Designing a minibinder for a Sigma-70 family sigma factor

A phenylalanine on one of the target's helices offers a binder a broad aromatic ring to lean on. Beside it lie a glutamate and two lysines, and farther along is a patch rich in leucine. The target is a Sigma-70 family RNA polymerase sigma factor from Bacilli, and the binder is a helical protein of 72 residues. Every structure and binding effect described here is predicted by computation, not measured.

Target sequence: MNIWQMIDDLLKKYYLTNDKDILDLIILDLDPYIKSCAHRFVFKAQSNGVFIPFEDFYSNLCLAIWEGIEDFKSISGSTFKNVTLRRIYIAEKKTWKQYKKSGSKVFNKDGITYDVTRWENIESLHHSKNCTVKSAERSIEEKLLIENFKKQDFFRGTFIELLYHGYSCKEICLLLGISKTYDAKTRKKCQRIKESFLKYIA

Starting binder: SFKQALYADLREALDELLRAADPGNPRARQLIRMARRSLREIDKIPDNGMTYEEMQAAMRLIISIRMLIMSL

The two are predicted to dock like this:
């Protein structure tokens, strides 16, 4: 079943009734798609040497979807899918603006320069795969590198895999059962995991 | 053992899902069935006999359950 067909039916009911429970169902049904978009946008930003937290993309996408639901009431000549995709695109650019002004440079830490050129190849693959090939194949090199790290350290490798799919460290701590609270001790644990992966790839 | 840790994590995630989810939620019902089956299959594996693929399948199921709980 196409998610957009399911949403169209719920939208008709929502507009007729103003029932907030139906609005909640629409948002719940779209949530996996919104998260998928946020993951893709984190990867795209990383491929350009810019780290933008998953939460920033996700938050802006949720707002865009909510505004799109309200705006579509008065839009004619388009589908809800097309309106939503346009607003997702605008939200992506808006989120990028928050980071490009101050943080788009290659950075150096402890004498190590992170190579922006390696990440540009991932974005090039992303744009060239418009056919039947899924977006996951755009990160084949990263996937293989992470899989090899997982074979050395399954737990830390799973953490890194989730991080590269755009989950926040806070979300990953919940998903992996590391901690229910994101305190300084937990943040230090996460930092050590990231450092172990950086050492692995150095 | 790592099998015992994964079994315990999966059982904990299942118990939390059973407490948190509406009984009518079709995604929750699917994940409950999958978790119960996975727990039975893991129980059959010797403590040091869990393959990488089995570990990955169990971990992915744990993550899927916790993702649903976080979305409720």
């Amino acid at each position: 079943m196409n998610i957009w067909q399911m949403i169209d039916d719920l939208l008709k009911k929502y507009y007729l009734t103003n029932d907030k429970d139906i609005l909640d169902l629409i948002i719940l049904d779209l949530d996996p798609y919104i998260k998928s978009c946020a993951h893709r946008f984190v990867f795209k930003a990383q491929s350009n040497g810019v780290f933008i937290p998953f939460e920033d993309f996700y938050s802006n996408l949720c707002l865009a979807i909510w505004e799109g639901i309200e705006d579509f009431k008065s839009i004619s000549g388009s589908t809800f899918k097309n309106v939503t995709l346009r607003r997702i695109y605008i939200a992506e650019k808006k989120t990028w603006k928050q980071y490009k002004k101050s943080g788009s440079k290659v950075f150096n830490k402890d004498g190590i320069t992170y190579d922006v050129t390696r990440w540009e190849n991932i974005e090039s693959l992303h744009h060239s795969k418009n056919c039947t090939v899924k977006s996951a194949e755009r990160s084949i090199e990263e996937k293989l590198l992470i899989e090899n790290f997982k074979k050395q350290d399954f737990f830390r490798g799973t953490f890194i895999e989730l991080l590269y799919h755009g989950y926040s460290c806070k979300e990953i701590c919940l998903l992996l059962g590391i901690s229910k609270t994101y305190d300084a001790k937990t943040r230090k644990k996460c930092q050590r995991i990231k450092e172990s992966f950086l050492k692995y790839i150095a | 053992s790592f099998k015992q840790a994964l079994y315990a994590d999966l059982r904990e995630a299942l118990d939390e899902l059973l407490r948190a989810a509406d009984p009518g939620n079709p995604r929750a019902r699917q994940l409950i069935r999958m978790a119960r089956r996975s727990l039975r299959e893991i129980d059959k594996i010797p403590d040091n006999g869990m393959t990488y693929e089995e570990m990955q399948a169990a971990m992915r199921l744990i993550i899927s359950i916790r993702m649903l709980i976080m979305s409720l």

The starting binder relies mostly on its third helix. Its Tyr52, Met55 and Met59 gather around that ring, target Phe154, joined by Phe2 from the first helix. Binder Ile63, Arg66, Met67 and Met70 cover the patch around target Leu175. Each trial mutates the binder's parent sequence, meaning the best design so far, and only mutations that improve on it are carried forward.

What do p.Gln56Tyr and p.Arg66Val, both in the third helix, do together?

Result: Predicted affinity falls sharply. In the parent, Gln56 only grazes target Glu147, Lys150 and Phe154, while Arg66 rests against target Leu175 and hydrogen-bonds to its backbone. The variant has no reliable modelled placement. A valine side chain cannot make that bond, but the bulky tyrosine may share the blame.

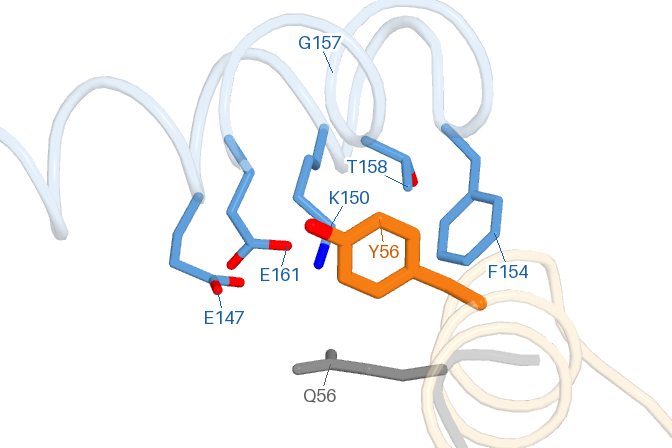
The p.Gln56Tyr mutation on the parent's pose, with the old side chain gray, the new one orange and target residues, including Glu147, Lys150 and Phe154, blue. In every panel, a dashed line is a polar contact in that particular model; only those that persist from model to model count as bonds in the text.

How does the third helix take p.Ile63Leu with p.Met67Gln?

Result: The pair scores far below the parent sequence. Ile63 nestles among target Leu162, Leu175 and Leu176, and Met67 lies against target Tyr167 and Leu175. No convincing complex emerges after the change. Altered branching or added polarity could each spoil this greasy fit.

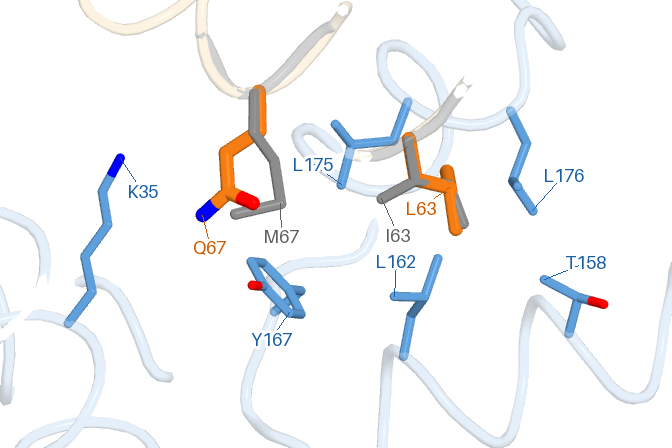
The p.Ile63Leu and p.Met67Gln mutations on the parent's pose, near target Leu162, Tyr167, Leu175 and Leu176.

What about p.Arg27Lys in the second helix and p.Tyr52Val in the third?

Result: These mutations are expected to hurt badly. Arg27 has no lasting target contact, whereas Tyr52 hydrogen-bonds to target Glu147 and lies against Lys150, Lys151 and Phe154. The variant's position is uncertain, but losing the tyrosine's ring and hydroxyl seems the likelier cause.

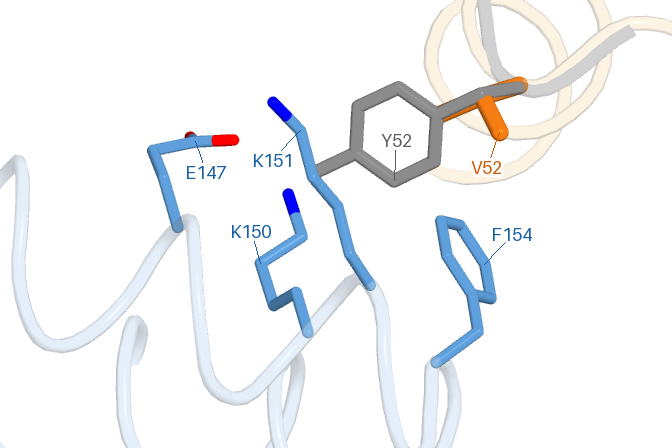
The p.Tyr52Val mutation on the parent's pose, with target Glu147, Lys150, Lys151 and Phe154.

What happens with the third-helix neighbors p.Ile62Val and p.Ile63Glu?

Result: The change is computed to be strongly unfavorable. Ile62 merely brushes target Leu175, while Ile63 sits within the leucine patch. Burying a charged glutamate there is plausibly costly, though there is no dependable structure to show it.

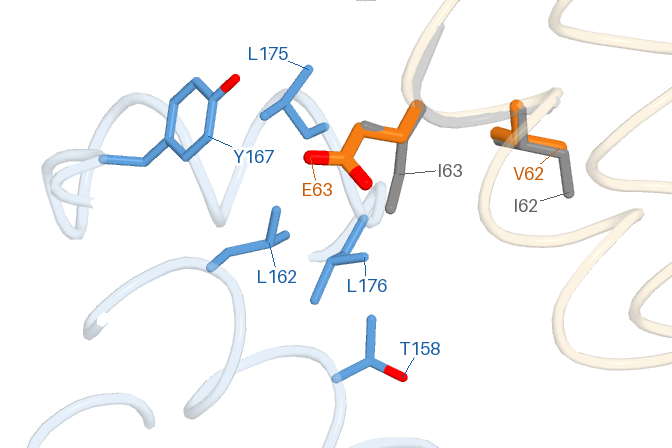
The p.Ile62Val and p.Ile63Glu mutations on the parent's pose, near target Leu162, Leu175 and Leu176.

How do p.Met55Val and p.Met67Lys fare?

Result: Predicted affinity falls steeply. The parent's methionines reach both parts of the site, Met55 touching target Phe154 and Met67 touching Tyr167 and Leu175. Valine is shorter and lysine is charged, so either might matter, and the variant cannot be placed reliably.

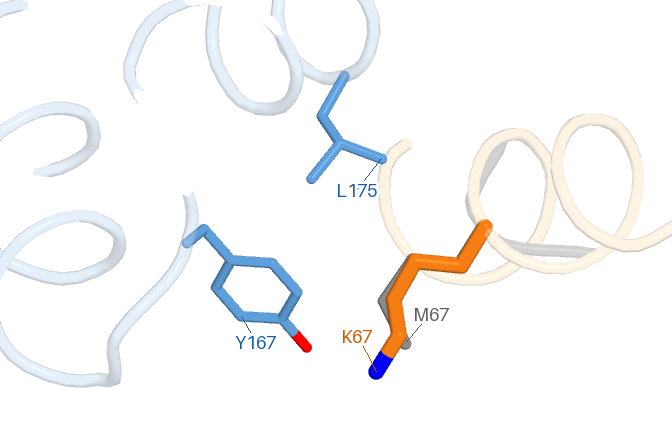
The p.Met67Lys mutation on the parent's pose, beside target Tyr167 and Leu175.

What if p.Tyr52His accompanies p.Arg66Val?

Result: This trial scores far below the parent sequence. It replaces the side chains that hydrogen-bond to target Glu147 and the Leu175 backbone, and leaves the binding geometry unresolved. Both trials containing Val66 fare poorly, but neither isolates it.

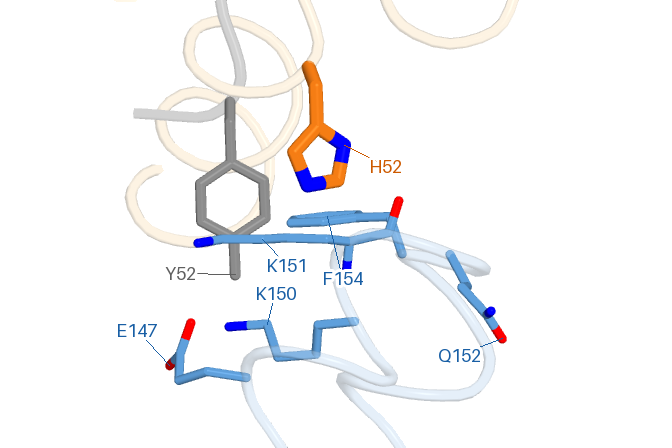
The p.Tyr52His mutation on the parent's pose, near target Glu147, Lys150, Lys151 and Phe154.

And p.Tyr52Ala combined with p.Met67Lys?

Result: The combination is computed to be highly unfavorable. Alanine removes the ring that lay against target Phe154, and lysine brings charge to a position facing target Leu175. With no trustworthy complex and two simultaneous changes, the cause stays open.

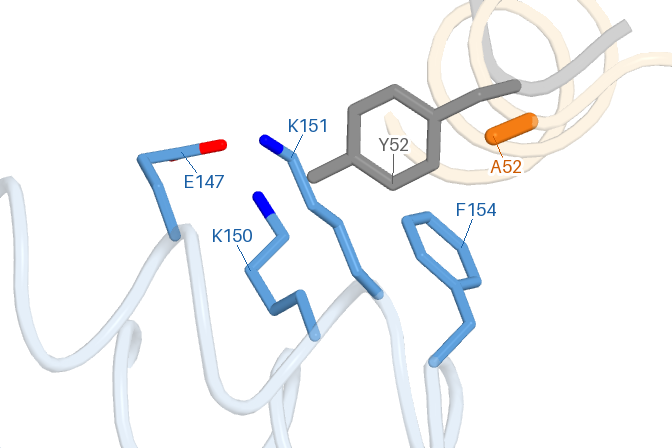
The p.Tyr52Ala mutation, with target Glu147, Lys150, Lys151 and Phe154.

What does p.Arg27Ile do alone?

Result: Predicted affinity is about level, and the parent sequence stays. The modelled binder shifts, but neither side chain at this second-helix position holds a steady target contact, which may explain the indifference.

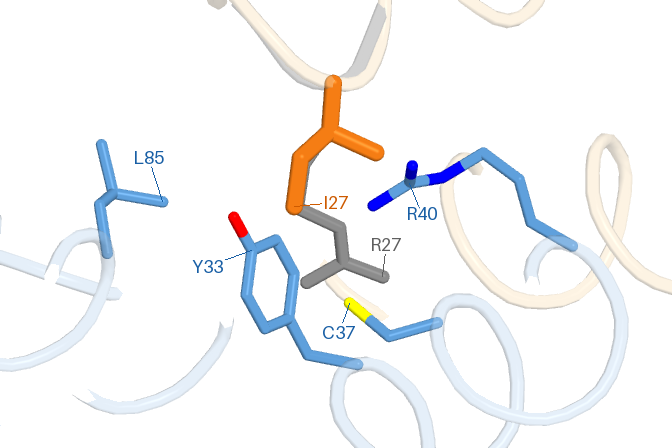
The p.Arg27Ile mutation in the new pose, with target Tyr33, Cys37, Arg40 and Leu85.

How does the first helix respond to p.Phe2Met?

Result: Predicted affinity rises, and Met2 joins the parent sequence. Phe2 touched target Phe154, whereas methionine reaches both Phe154 and Phe155. Binder Ala5, Leu6 and Met59 also gain contact with Phe155, suggesting that the flexible side chain lets the binder settle against this second ring.

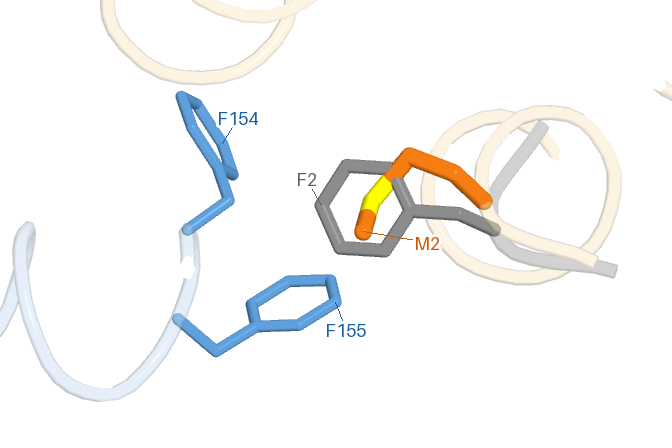
The p.Phe2Met mutation in the new pose, beside target Phe154 and Phe155.

What comes of p.Met67Arg?

Result: It scores about the same as the parent sequence and is not kept. The binder shifts, and arginine retains contact with target Leu175 while trading Tyr167 for target Glu55. Its long hydrocarbon stem may partly stand in for methionine.

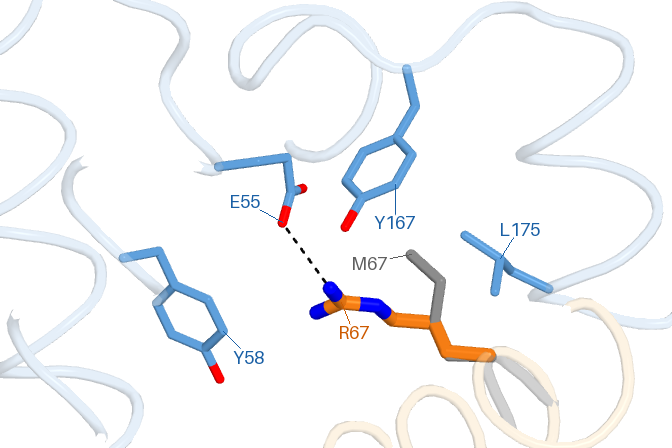
The p.Met67Arg mutation in the new pose, with target Glu55, Tyr58, Tyr167 and Leu175.

What about a charge reversal in the first helix, p.Glu12Arg?

Result: It is computed to be roughly neutral, so Glu12 stays. Neither residue engages the target consistently. Binder Met59 loses its contact with target Leu176, at no evident cost.

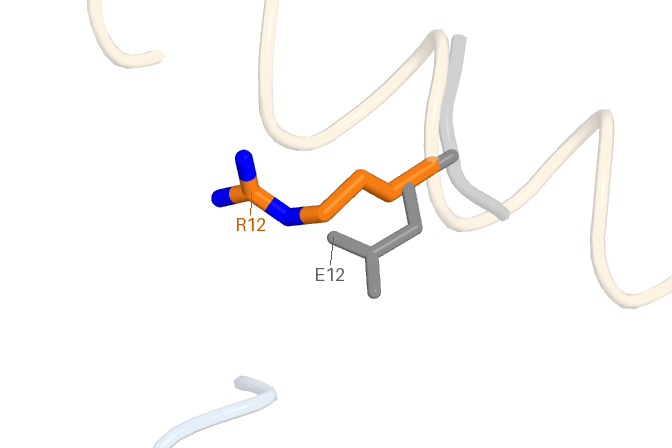
The p.Glu12Arg mutation, with no target residue close enough to draw.

How do p.Met2Asp and p.Asp9Gln, both in the first helix, fare?

Result: The pair is expected to help, and both enter the parent sequence. The binder shifts, with Asp2 touching target Phe155 but no longer Phe154. Position 9 moves from skimming Phe155 to skimming target Leu176 and Gly177. These contacts do not explain the gain, and neither mutation can be credited alone.

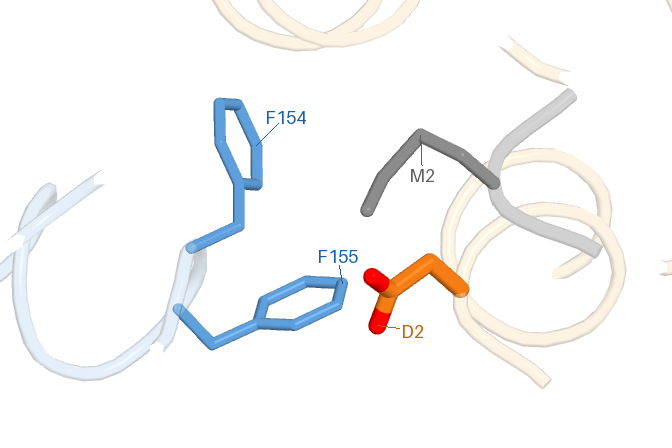
The p.Met2Asp mutation, beside target Phe154 and Phe155.

Back in the third helix, what does p.Met55Gln do?

Result: Predicted affinity falls. Glutamine still touches target Phe154, and binder Gln9 even gains a hydrogen bond to the target's Leu176 backbone. A polar amide is probably a poorer partner for the ring than methionine's nonpolar chain.

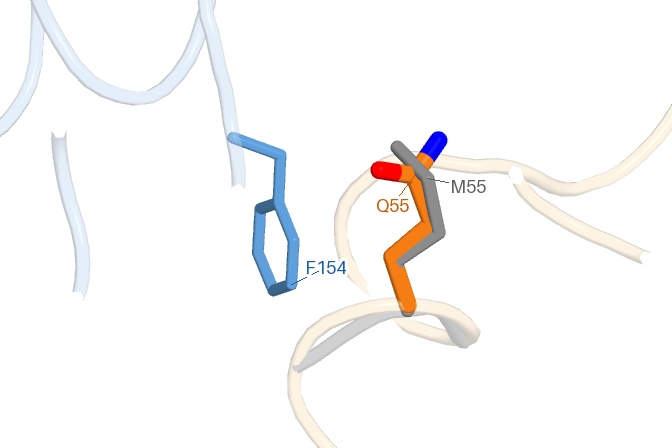
The p.Met55Gln mutation in the new pose, against target Phe154.

What is the effect of p.Arg66Leu?

Result: It is expected to hurt greatly. Leucine might seem a natural partner for target Leu175, but its side chain cannot replace arginine's hydrogen bond to the backbone there. The variant finds no reliable placement.

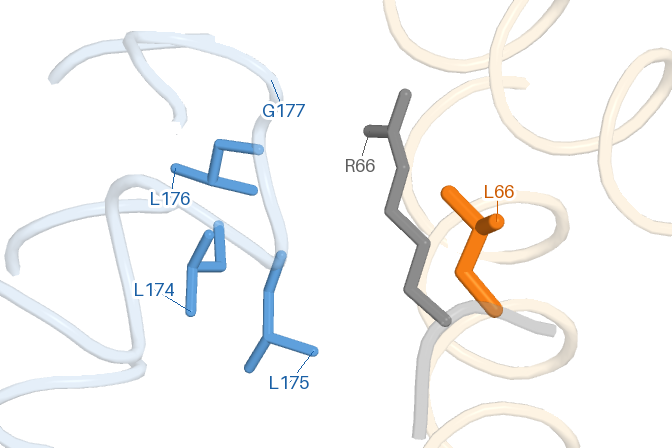
The p.Arg66Leu mutation on the parent's pose, near target Leu174, Leu175, Leu176 and Gly177.

How does the larger p.Arg66Trp compare?

Result: It scores far below the parent sequence. Its contacts cannot be modelled with confidence. Tryptophan can donate a hydrogen bond, but its rigid ring may be unable to reach the target's Leu175 backbone as arginine does.

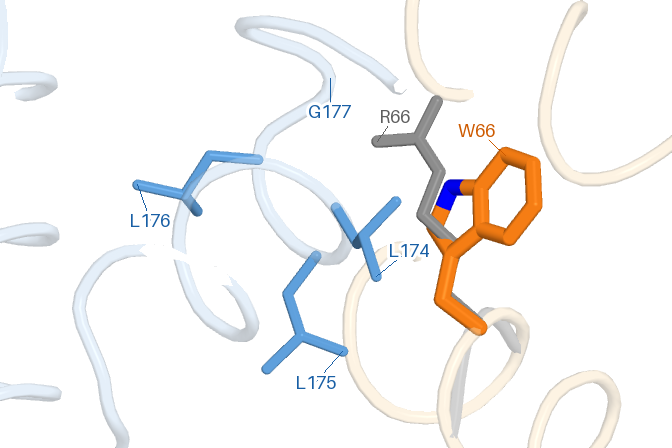
The p.Arg66Trp mutation on the parent's pose, near target Leu174, Leu175, Leu176 and Gly177.

What about p.Arg66Lys, which keeps the positive charge?

Result: Predicted affinity falls a long way. Lysine only grazes target Leu174 and Leu175, the backbone hydrogen bond disappears, and binder Ile63 loses touch with Leu175. Charge alone appears insufficient, pointing to arginine's reach and flat guanidinium group.

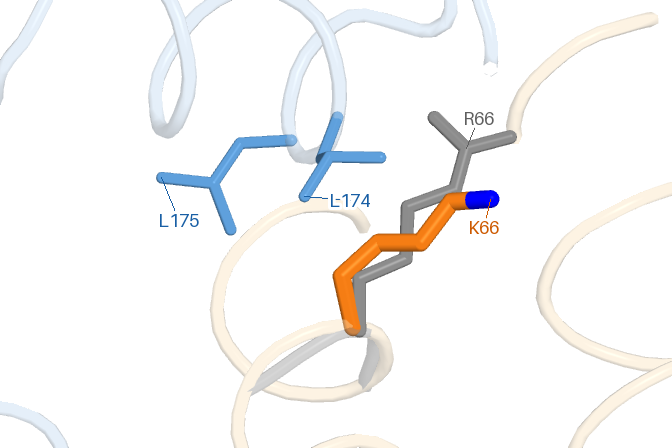
The p.Arg66Lys mutation in the new pose, beside target Leu174 and Leu175.

What happens when p.Gln9Asn and p.Gln56Asn shorten two amide side chains?

Result: The pair is computed to be favorable, and both are kept. Where Gln9 made only glancing contact, Asn9 hydrogen-bonds to the backbone of target Leu176. Asn56 retains the parent's contact with target Phe154 and adds a hydrogen bond to Lys150. Together these bonds may outweigh two apparent costs: binder Arg19 approaches the like-charged target Lys180, and binder Ile63 loses contact with Leu175.

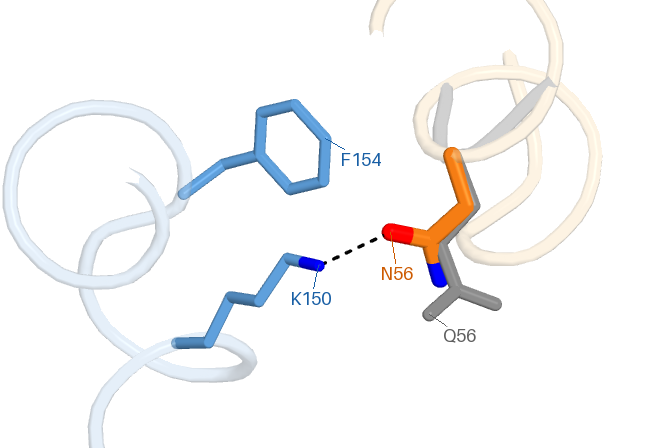
The p.Gln56Asn mutation in the new pose, with target Lys150 and Phe154.

This variant is the best design overall. It differs from the start by p.Phe2Asp, p.Asp9Asn and p.Gln56Asn, scores far above it, and has a confidently predicted interface.

Final binder: SDKQALYANLREALDELLRAADPGNPRARQLIRMARRSLREIDKIPDNGMTYEEMNAAMRLIISIRMLIMSL

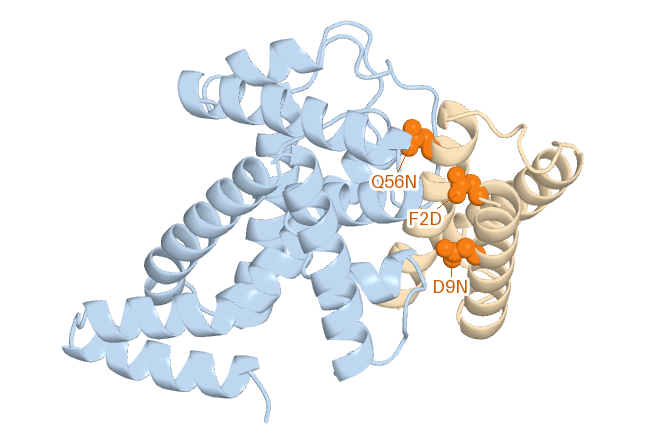
The final complex, with the target pale blue, the binder pale orange and side chains that differ from the start as orange spheres.

The predictions favor a binder that covers both target Phe154 and the leucine patch, with hydrogen bonds at the edges. The clearest preference is for Arg66, bonded to the target's Leu175 backbone, over leucine, tryptophan or even lysine. Against Phe154, Met55 is preferred to glutamine, alongside Met59 and Tyr52, which also bonds to target Glu147. Nonpolar Ile63, Met67 and Met70 cover the leucines, although position 67 tolerates arginine. Shrinking Tyr52 or replacing Ile63 looks risky, on evidence from paired mutations only.

At the rim, the predictions favor the short amides Asn9 and Asn56 as a pair, and binder Glu16 forms a modelled salt bridge with target Lys180. Position 2 need not be aromatic, and the single mutations at 12 and 27 make little difference. The main things to avoid are losing Arg66 and thinning the nonpolar cover that the third helix gives Phe154.